Fitting a minibinder to a flavodoxin-like surface

A surface made of loops and short helical stretches poses a mixed chemical problem. Exposed backbone and polar side chains need hydrogen-bond partners if water is displaced, while the greasy side chains between them offer scattered places to pack. Here that surface belongs to a flavodoxin/nitric oxide synthase protein from Propionibacteriales, possibly a single domain of it, and the binder is a helical protein of 93 residues. The structures and binding effects described, however believable, are computed rather than measured.

The target sequence is: MNPASALVVVESCWGNTATIGRTVADALRAEGIDVTVVSAQDAPEVVPATVALLLIGAPTHNMGLPGPSTRRIAATRGAPTTGPGVAEWIDQVRLDGTPQILPFDTHVSGFSGSAAKAIRRRLRTRRIDARVGTGFLVAGEPPTLRPGETERAAAWGAQLARA

The starting binder, our initial running best, is: GREDLEEYVDPELIDAFIRVVRELERIDFDDLESPEARRLLYRIAYYRRRMKRQFIRRNGGDADEFFRELVAVLRSRLEPEVVEKVLYIFVKD

The predicted pose of the binder on its target:
């Protein structure tokens, strides 16, 4: 018996988006799926054909994806790194197979934009289709996930494993 | 800097955006889903999009460059406390 394989690529400034990615990965693993979780900086240039599910997560900056200026601002507010992220990885990545691609994000409000939607739009410029997954709420200073969000992430991962 | 944004974006739009973001002082940041917060966030997004479109059309840059120049203007015209509220909305994890 060979379980399906999944890859989770995450950019995170204060760790909340990374926590979501790990939570979803753990839920997938509990259903027997082989899951790799990497940061966008460490993500592979080529996604192998064995990857059936590709999750791509990023925080919502400037109503879309993080860029150099917003990462710099995050760094001055205590985030650990300003290196390249999801936007840059998407621009260069090659897919050897046809994974189901599900962007997700963190944000402070439904009216503050969506990095997940921006990921789908950016993938589309490369003729890669994706279906927006879901988004998760953060609040506070420093930012933390709102109560219930990790439970939602686990439930989402379990749902994806049964699909 | 500030001169770069004002070179490419109508001063009236910048002034309107400045007036709108000052209203963040009246918002409970523990309740950004209230009708009042939602209306304000919509107005902030509206003026930001208008300014961004002018900047990119006239300068040829991208959204990240626009944001860098916008922050420079905000820091020159607004109290630091108000600038931090704007950044809370636009730079989160």
């Amino acid at each position: 018996m060979n379980p399906a394989s999944a890859l989770v690529v995450v950019e995170s400034c204060w760790g909340n988006t990374a926590t979501i990615g790990r939570t979803v990965a753990d839920a997938l693993r509990a259903e027997g799926i082989d899951v790799t979780v990497v940061s966008a900086q460490d993500a592979p240039e080529v996604v192998p054909a064995t990857v059936a599910l590709l999750l791509i997560g990023a925080p919502t900056h400037n109503m879309g994806l993080p860029g150099p200026s917003t990462r710099r601002i995050a760094a001055t507010r205590g985030a650990p790194t300003t290196g390249p992220g999801v936007a840059e990885w998407i621009d260069q990545v090659r897919l050897d197979g046809t994974p189901q691609i599900l962007p997700f994000d963190t944000h402070v409000s439904g009216f503050s934009g969506s990095a997940a939607k921006a990921i789908r739009r950016r993938l589309r410029t490369r003729r890669i289709d994706a279906r927006v997954g879901t988004g998760f709420l953060v609040a506070g200073e420093p930012p933390t996930l709102r109560p219930g969000e990790t439970e939602r992430a686990a439930a989402w991962g379990a749902q994806l494993a049964r699909a | 800097g500030r001169e770069d944004l004002e070179e490419y974006v109508d001063p009236e739009l910048i002034d309107a955006f400045i007036r709108v973001v000052r209203e963040l002082e009246r918002i409970d940041f523990d309740d950004l889903e209230s009708p009042e917060a939602r209306r304000l966030l919509y107005r902030i997004a509206y003026y930001r999009r208008r300014m961004k479109r002018q900047f990119i059309r006239r300068n040829g840059g991208d959204a990240d460059e626009f944001f860098r120049e916008l922050v420079a203007v905000l820091r020159s015209r607004l109290e630091p406390e108000v600038v931090e509220k704007v950044l809370y909305i636009f730079v989160k994890d």

The first candidate puts proline in place of Phe29, a binder loop residue with no steady target contact. The predicted effect is negative. Proline makes no lasting contact either, and although a few contacts form elsewhere, the salt bridge from binder Glu84 to target Arg77 disappears. Proline may reshape the loop, but the contacts leave the cause unclear.

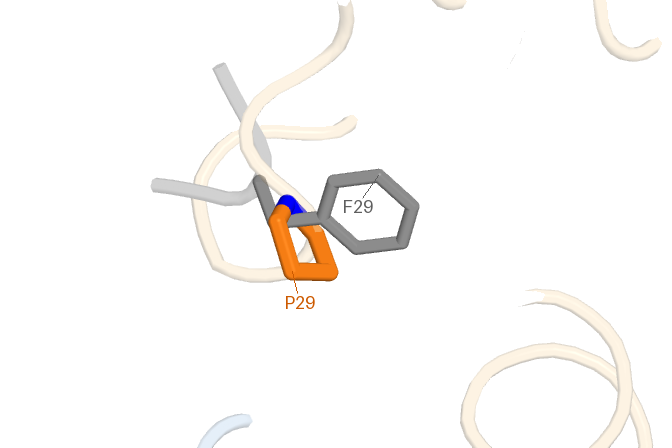
Proline in place of binder Phe29, with no target residue near enough to draw; close-ups show the old side chain in gray, the new in orange and target residues in blue. Each close-up shows one of several predicted models, with close polar atoms joined by dashes; a bond that most other predictions lack is treated as absent in the text.

Next comes leucine in place of Glu33, which hydrogen-bonds from a binder loop to target Ser109. This swap has a negative predicted effect. Leucine rests against target Arg146 instead, and its hydrocarbon side chain cannot supply the hydrogen bond, which probably accounts for the cost.

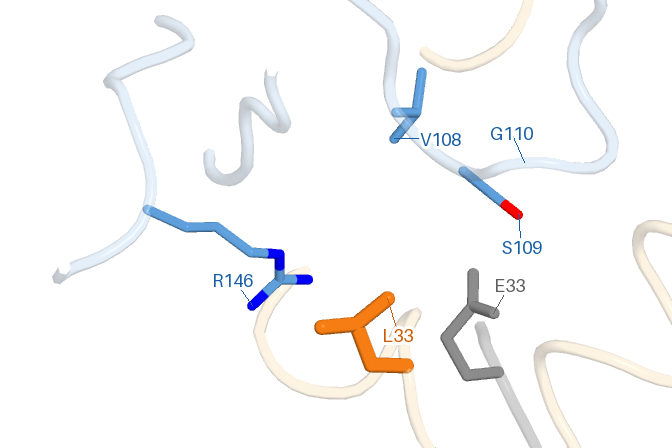
Leucine in place of binder Glu33, with target Val108, Ser109, Gly110 and Arg146.

In the binder's fourth helix, threonine goes in place of Val91, which nestles among target His61, Thr70, Ile73 and Ala74. The predicted effect is strongly negative. Threonine keeps Thr70 and Ile73, loses Ala74, and trades packing against His61 for a backbone hydrogen bond. The two side chains have similar shapes, so the likely trouble is a hydroxyl in a spot suited to a methyl group.

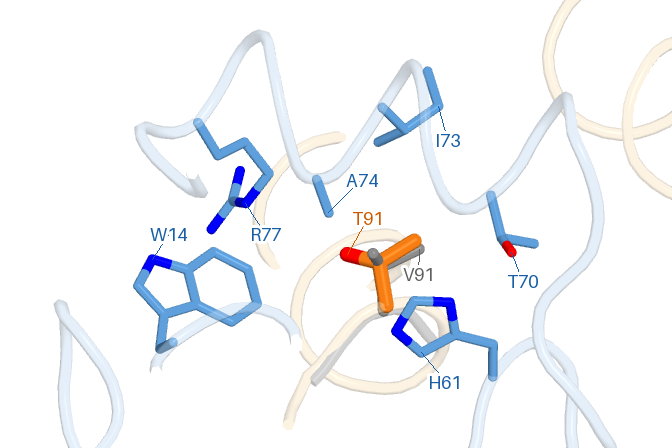
Threonine in place of binder Val91, with target His61, Thr70, Ile73 and Ala74.

Another candidate has proline in place of neighboring Phe90, which lies against target Asn62 and Met63 and forms a backbone-to-backbone hydrogen bond with Asn62. A large negative effect is predicted, and the binder cannot be placed with any confidence. Proline lacks both the aromatic ring and the backbone NH, and it may also distort the helix.

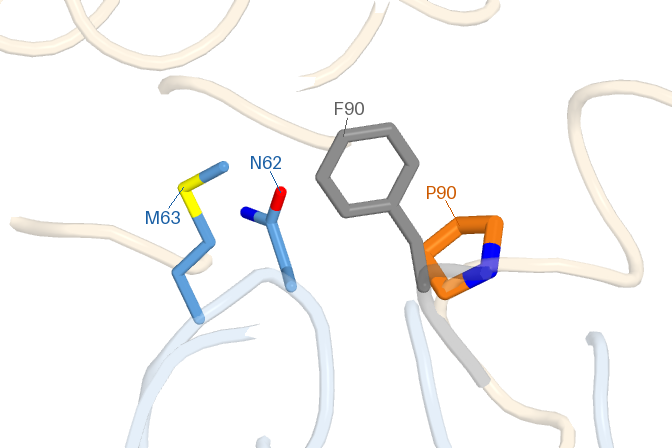
Proline in place of binder Phe90, with target Asn62 and Met63.

In the binder's third helix, threonine is tried in place of Asp64, which sits against target Gly67, Pro68 and Ser69 and hydrogen-bonds to Ser69's side chain and backbone. The predicted effect is sharply negative. Threonine holds no steady contact, and binder Ala63 loses its backbone bond to target Asn62. The carboxylate seems to secure this edge of the interface.

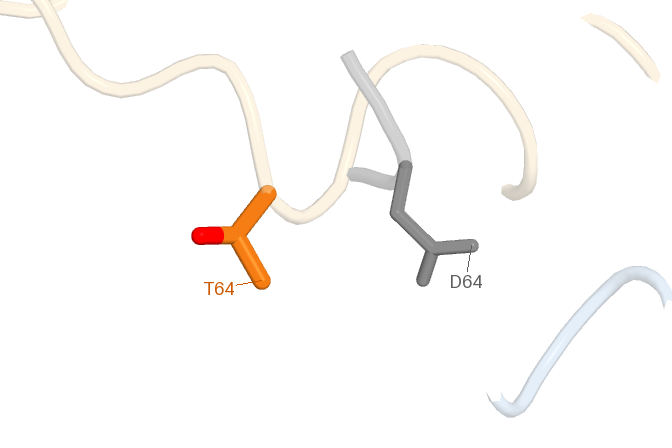
Threonine in place of binder Asp64, with the old binder overlaid on the new pose and no target residue near enough to draw.

The following swap is tyrosine in place of Arg48, in the binder's second helix, which hydrogen-bonds to target Asn62 and leans on Met63. The predicted effect is neutral, and the running best stays. Tyrosine reproduces both interactions, suggesting that reach and a polar group matter more here than positive charge.

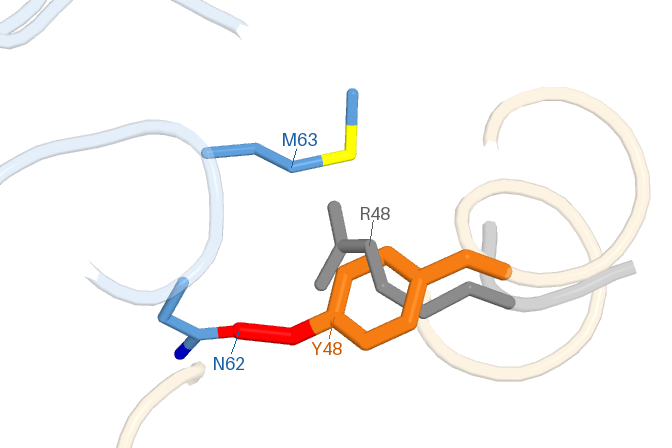
Tyrosine in place of binder Arg48, with target Asn62 and Met63.

Serine now goes in place of Asp64, the binder's hydrogen-bond partner for target Ser69. Here the predicted effect is negative, though less so than with threonine. Serine only grazes Ser69, and the bond from binder Ala63 to target Asn62 is again lost. Apparently neither short hydroxyl side chain can stand in for the carboxylate.

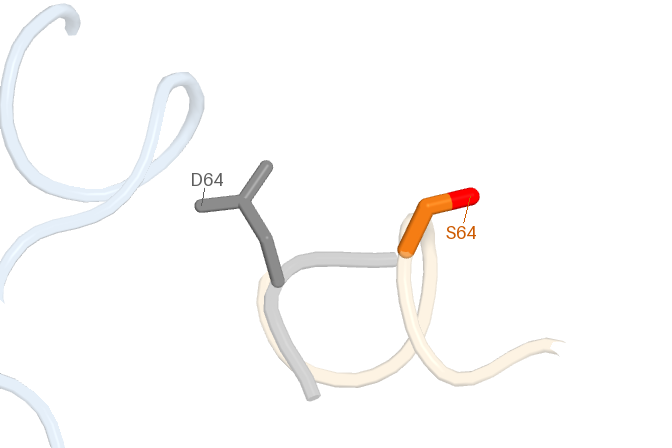
Serine in place of binder Asp64, with the old binder overlaid on the new pose and no target residue near enough to draw.

Two binder swaps arrive together: serine in place of Ala45, which touches target Met63, and arginine in place of Glu84, the salt-bridge partner of target Arg77. Their joint predicted effect is negative. Serine still meets Met63, while the new arginine finds no stable partner. Reversing the charge near Arg77 is a plausible cause, but the swaps cannot be separated.

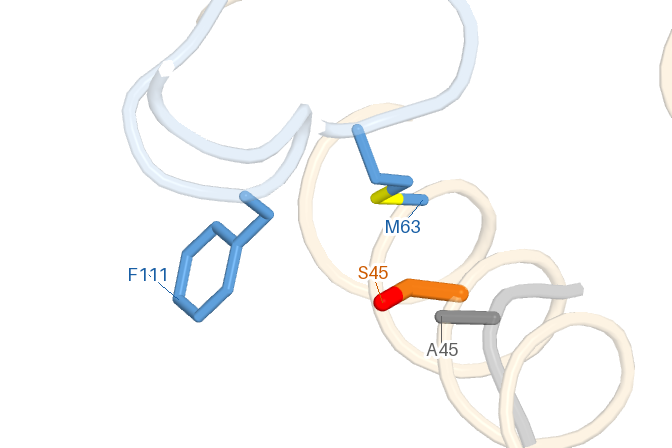
Serine in place of binder Ala45, with target Met63 and Phe111.

The next candidate combines tryptophan in place of Tyr88 with alanine in place of Asp93. Binder Tyr88 contacts target Val108 and hydrogen-bonds to the Gly140 backbone, while terminal Asp93 is extensively hydrogen-bonded to the target stretch from Ser12 to Thr17. The predicted effect is neutral, so neither is kept. Tryptophan settles against target Trp14, Arg77, Glu141 and Pro143, and alanine against Pro59 and Thr60, with a backbone bond to Thr106. The new contacts may offset those lost.

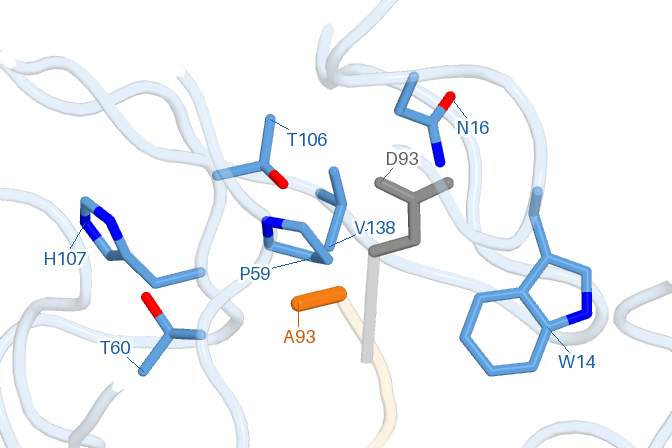
Alanine in place of binder Asp93, with target residues including Trp14, Pro59, Thr60 and Thr106.

Tyrosine then goes in place of binder Phe90, the ring beside target Asn62 and Met63. Prediction shows essentially no effect, leaving the running best unchanged. Tyrosine preserves the packing and the backbone bond to Asn62, so the added hydroxyl seems merely tolerated.

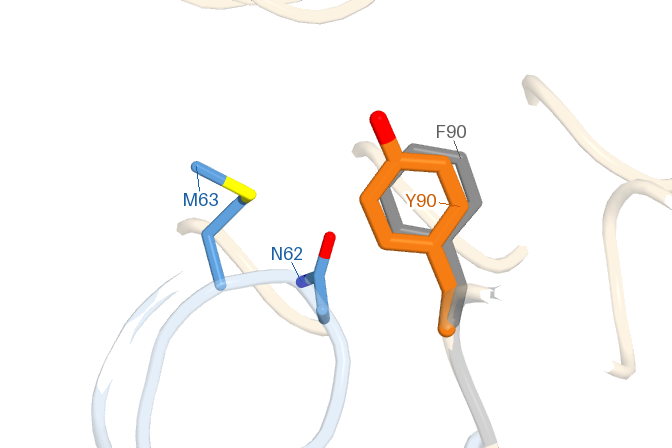
Tyrosine in place of binder Phe90, with target Asn62 and Met63.

Asparagine is tried in place of Asp30, a binder loop residue without a steady target partner. The predicted effect is positive, and this candidate becomes the running best. Asparagine only brushes target Arg146, too little to explain the gain. Removing a negative charge may help the loop settle.

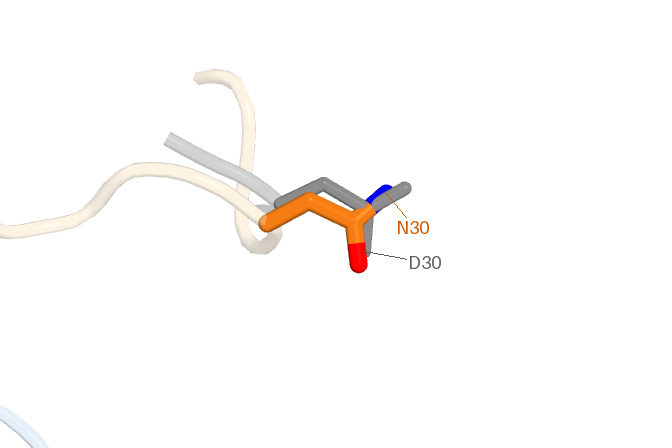
Asparagine in place of binder Asp30, with no target residue near enough to draw.

With Asn30 carried forward, threonine again goes in place of binder Val91, amid target His61, Thr70, Ile73 and Ala74. Once more the predicted effect is strongly negative. The same packing against His61 and Ala74 is lost, reinforcing the inference that this position needs a nonpolar side chain.

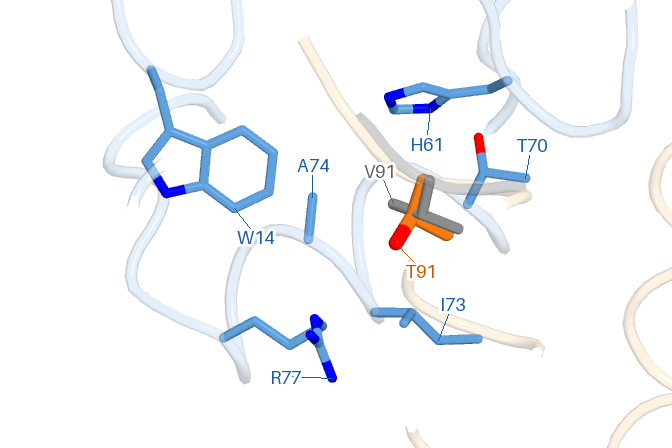
Threonine in place of Val91 in the Asn30 binder, with target His61, Thr70, Ile73 and Ala74.

Another pairing puts tryptophan in place of Leu32 and aspartate in place of Ala45. In the running best, Leu32 touches target Val108 and bonds through its backbone to Ser109, while Ala45 meets target Met63. Together they have a large negative predicted effect. Tryptophan loses the leucine's contacts, and aspartate remains against Met63. Excess bulk in the loop, a charge beside methionine, or both could be responsible.

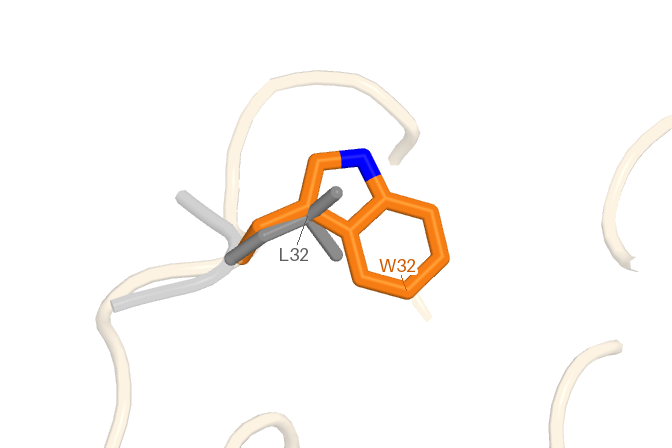
Tryptophan in place of binder Leu32, with the old binder overlaid on the new pose and no target residue near enough to draw.

Leucine goes in place of Arg49, in the binder's second helix, which has no lasting hold on the target. The predicted effect is heavily negative. Leucine has none either, so the contacts offer no explanation; the arginine may support the binder's own fold or charge balance.

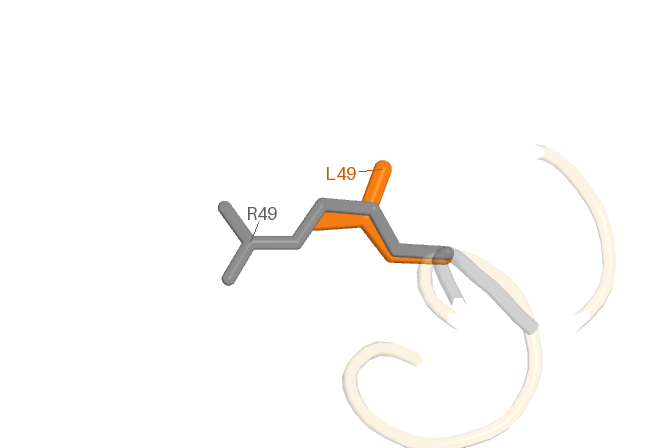
Leucine in place of binder Arg49, with no target residue near enough to draw.

In the same helix comes glycine in place of Leu41, which rests on target Phe111. The predicted effect is positive, making this the running best. Glycine scarcely reaches Phe111, and binder Arg38 loses touch with it, but binder Ile89 now meets the ring. Removing the leucine may make room for a better fit, despite glycine's usual cost in a helix.

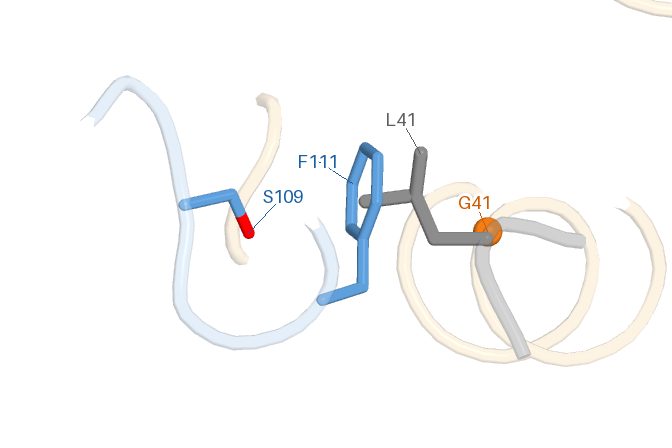
Glycine in place of binder Leu41, with target Ser109 and Phe111.

On that background, tryptophan in place of Arg48 joins alanine in place of Asp93. Binder Arg48 engages target Asn62 and Met63, and Asp93 bonds to the target's Ser12 to Thr17 stretch. For the pair, the predicted effect is positive, and both are kept. Tryptophan retains the hydrogen bond to Asn62 and lies against both Asn62 and Met63. Alanine meets target Thr60 and His107, with a backbone bond to Thr106. Broader packing or a reseated chain end could explain the gain, but neither swap is tested alone.

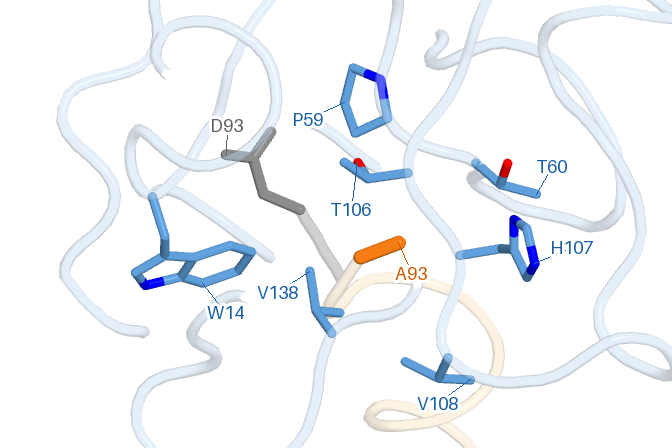
Alanine in place of binder Asp93, with target residues including Thr60, Thr106 and His107.

That candidate is the best overall, carrying Asn30, Gly41, Trp48 and Ala93. Its interface is confidently modelled, and its predicted advantage over the start is large.

The final sequence is: GREDLEEYVDPELIDAFIRVVRELERIDFNDLESPEARRLGYRIAYYWRRMKRQFIRRNGGDADEFFRELVAVLRSRLEPEVVEKVLYIFVKA

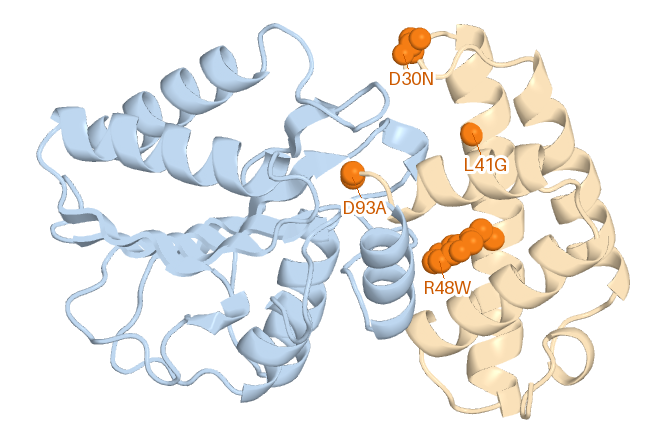
The final complex, with the target in pale blue, the binder in pale orange and the side chains that differ from the start as orange spheres.

For this target, the predictions favor a binder that covers Asn62 and Met63 with an aromatic ring at binder position 90, backbone hydrogen bond intact, and a large hydrogen-bonding side chain at 48. They favor nonpolar valine at 91 against target Ile73 and Ala74, and carboxylates at 64 and 33 for target Ser69 and Ser109. Glycine at 41, near target Phe111, and asparagine at 30 are also preferred. Evidence is weaker for binder Leu32, Ala45, Glu84 and Ala93, which are tested only in pairs. The predictions argue against proline at binder positions 29 or 90, threonine at 91, short hydroxyl side chains at 64, and leucine at 33 or 49, even though 29 and 49 make no steady contact with the target.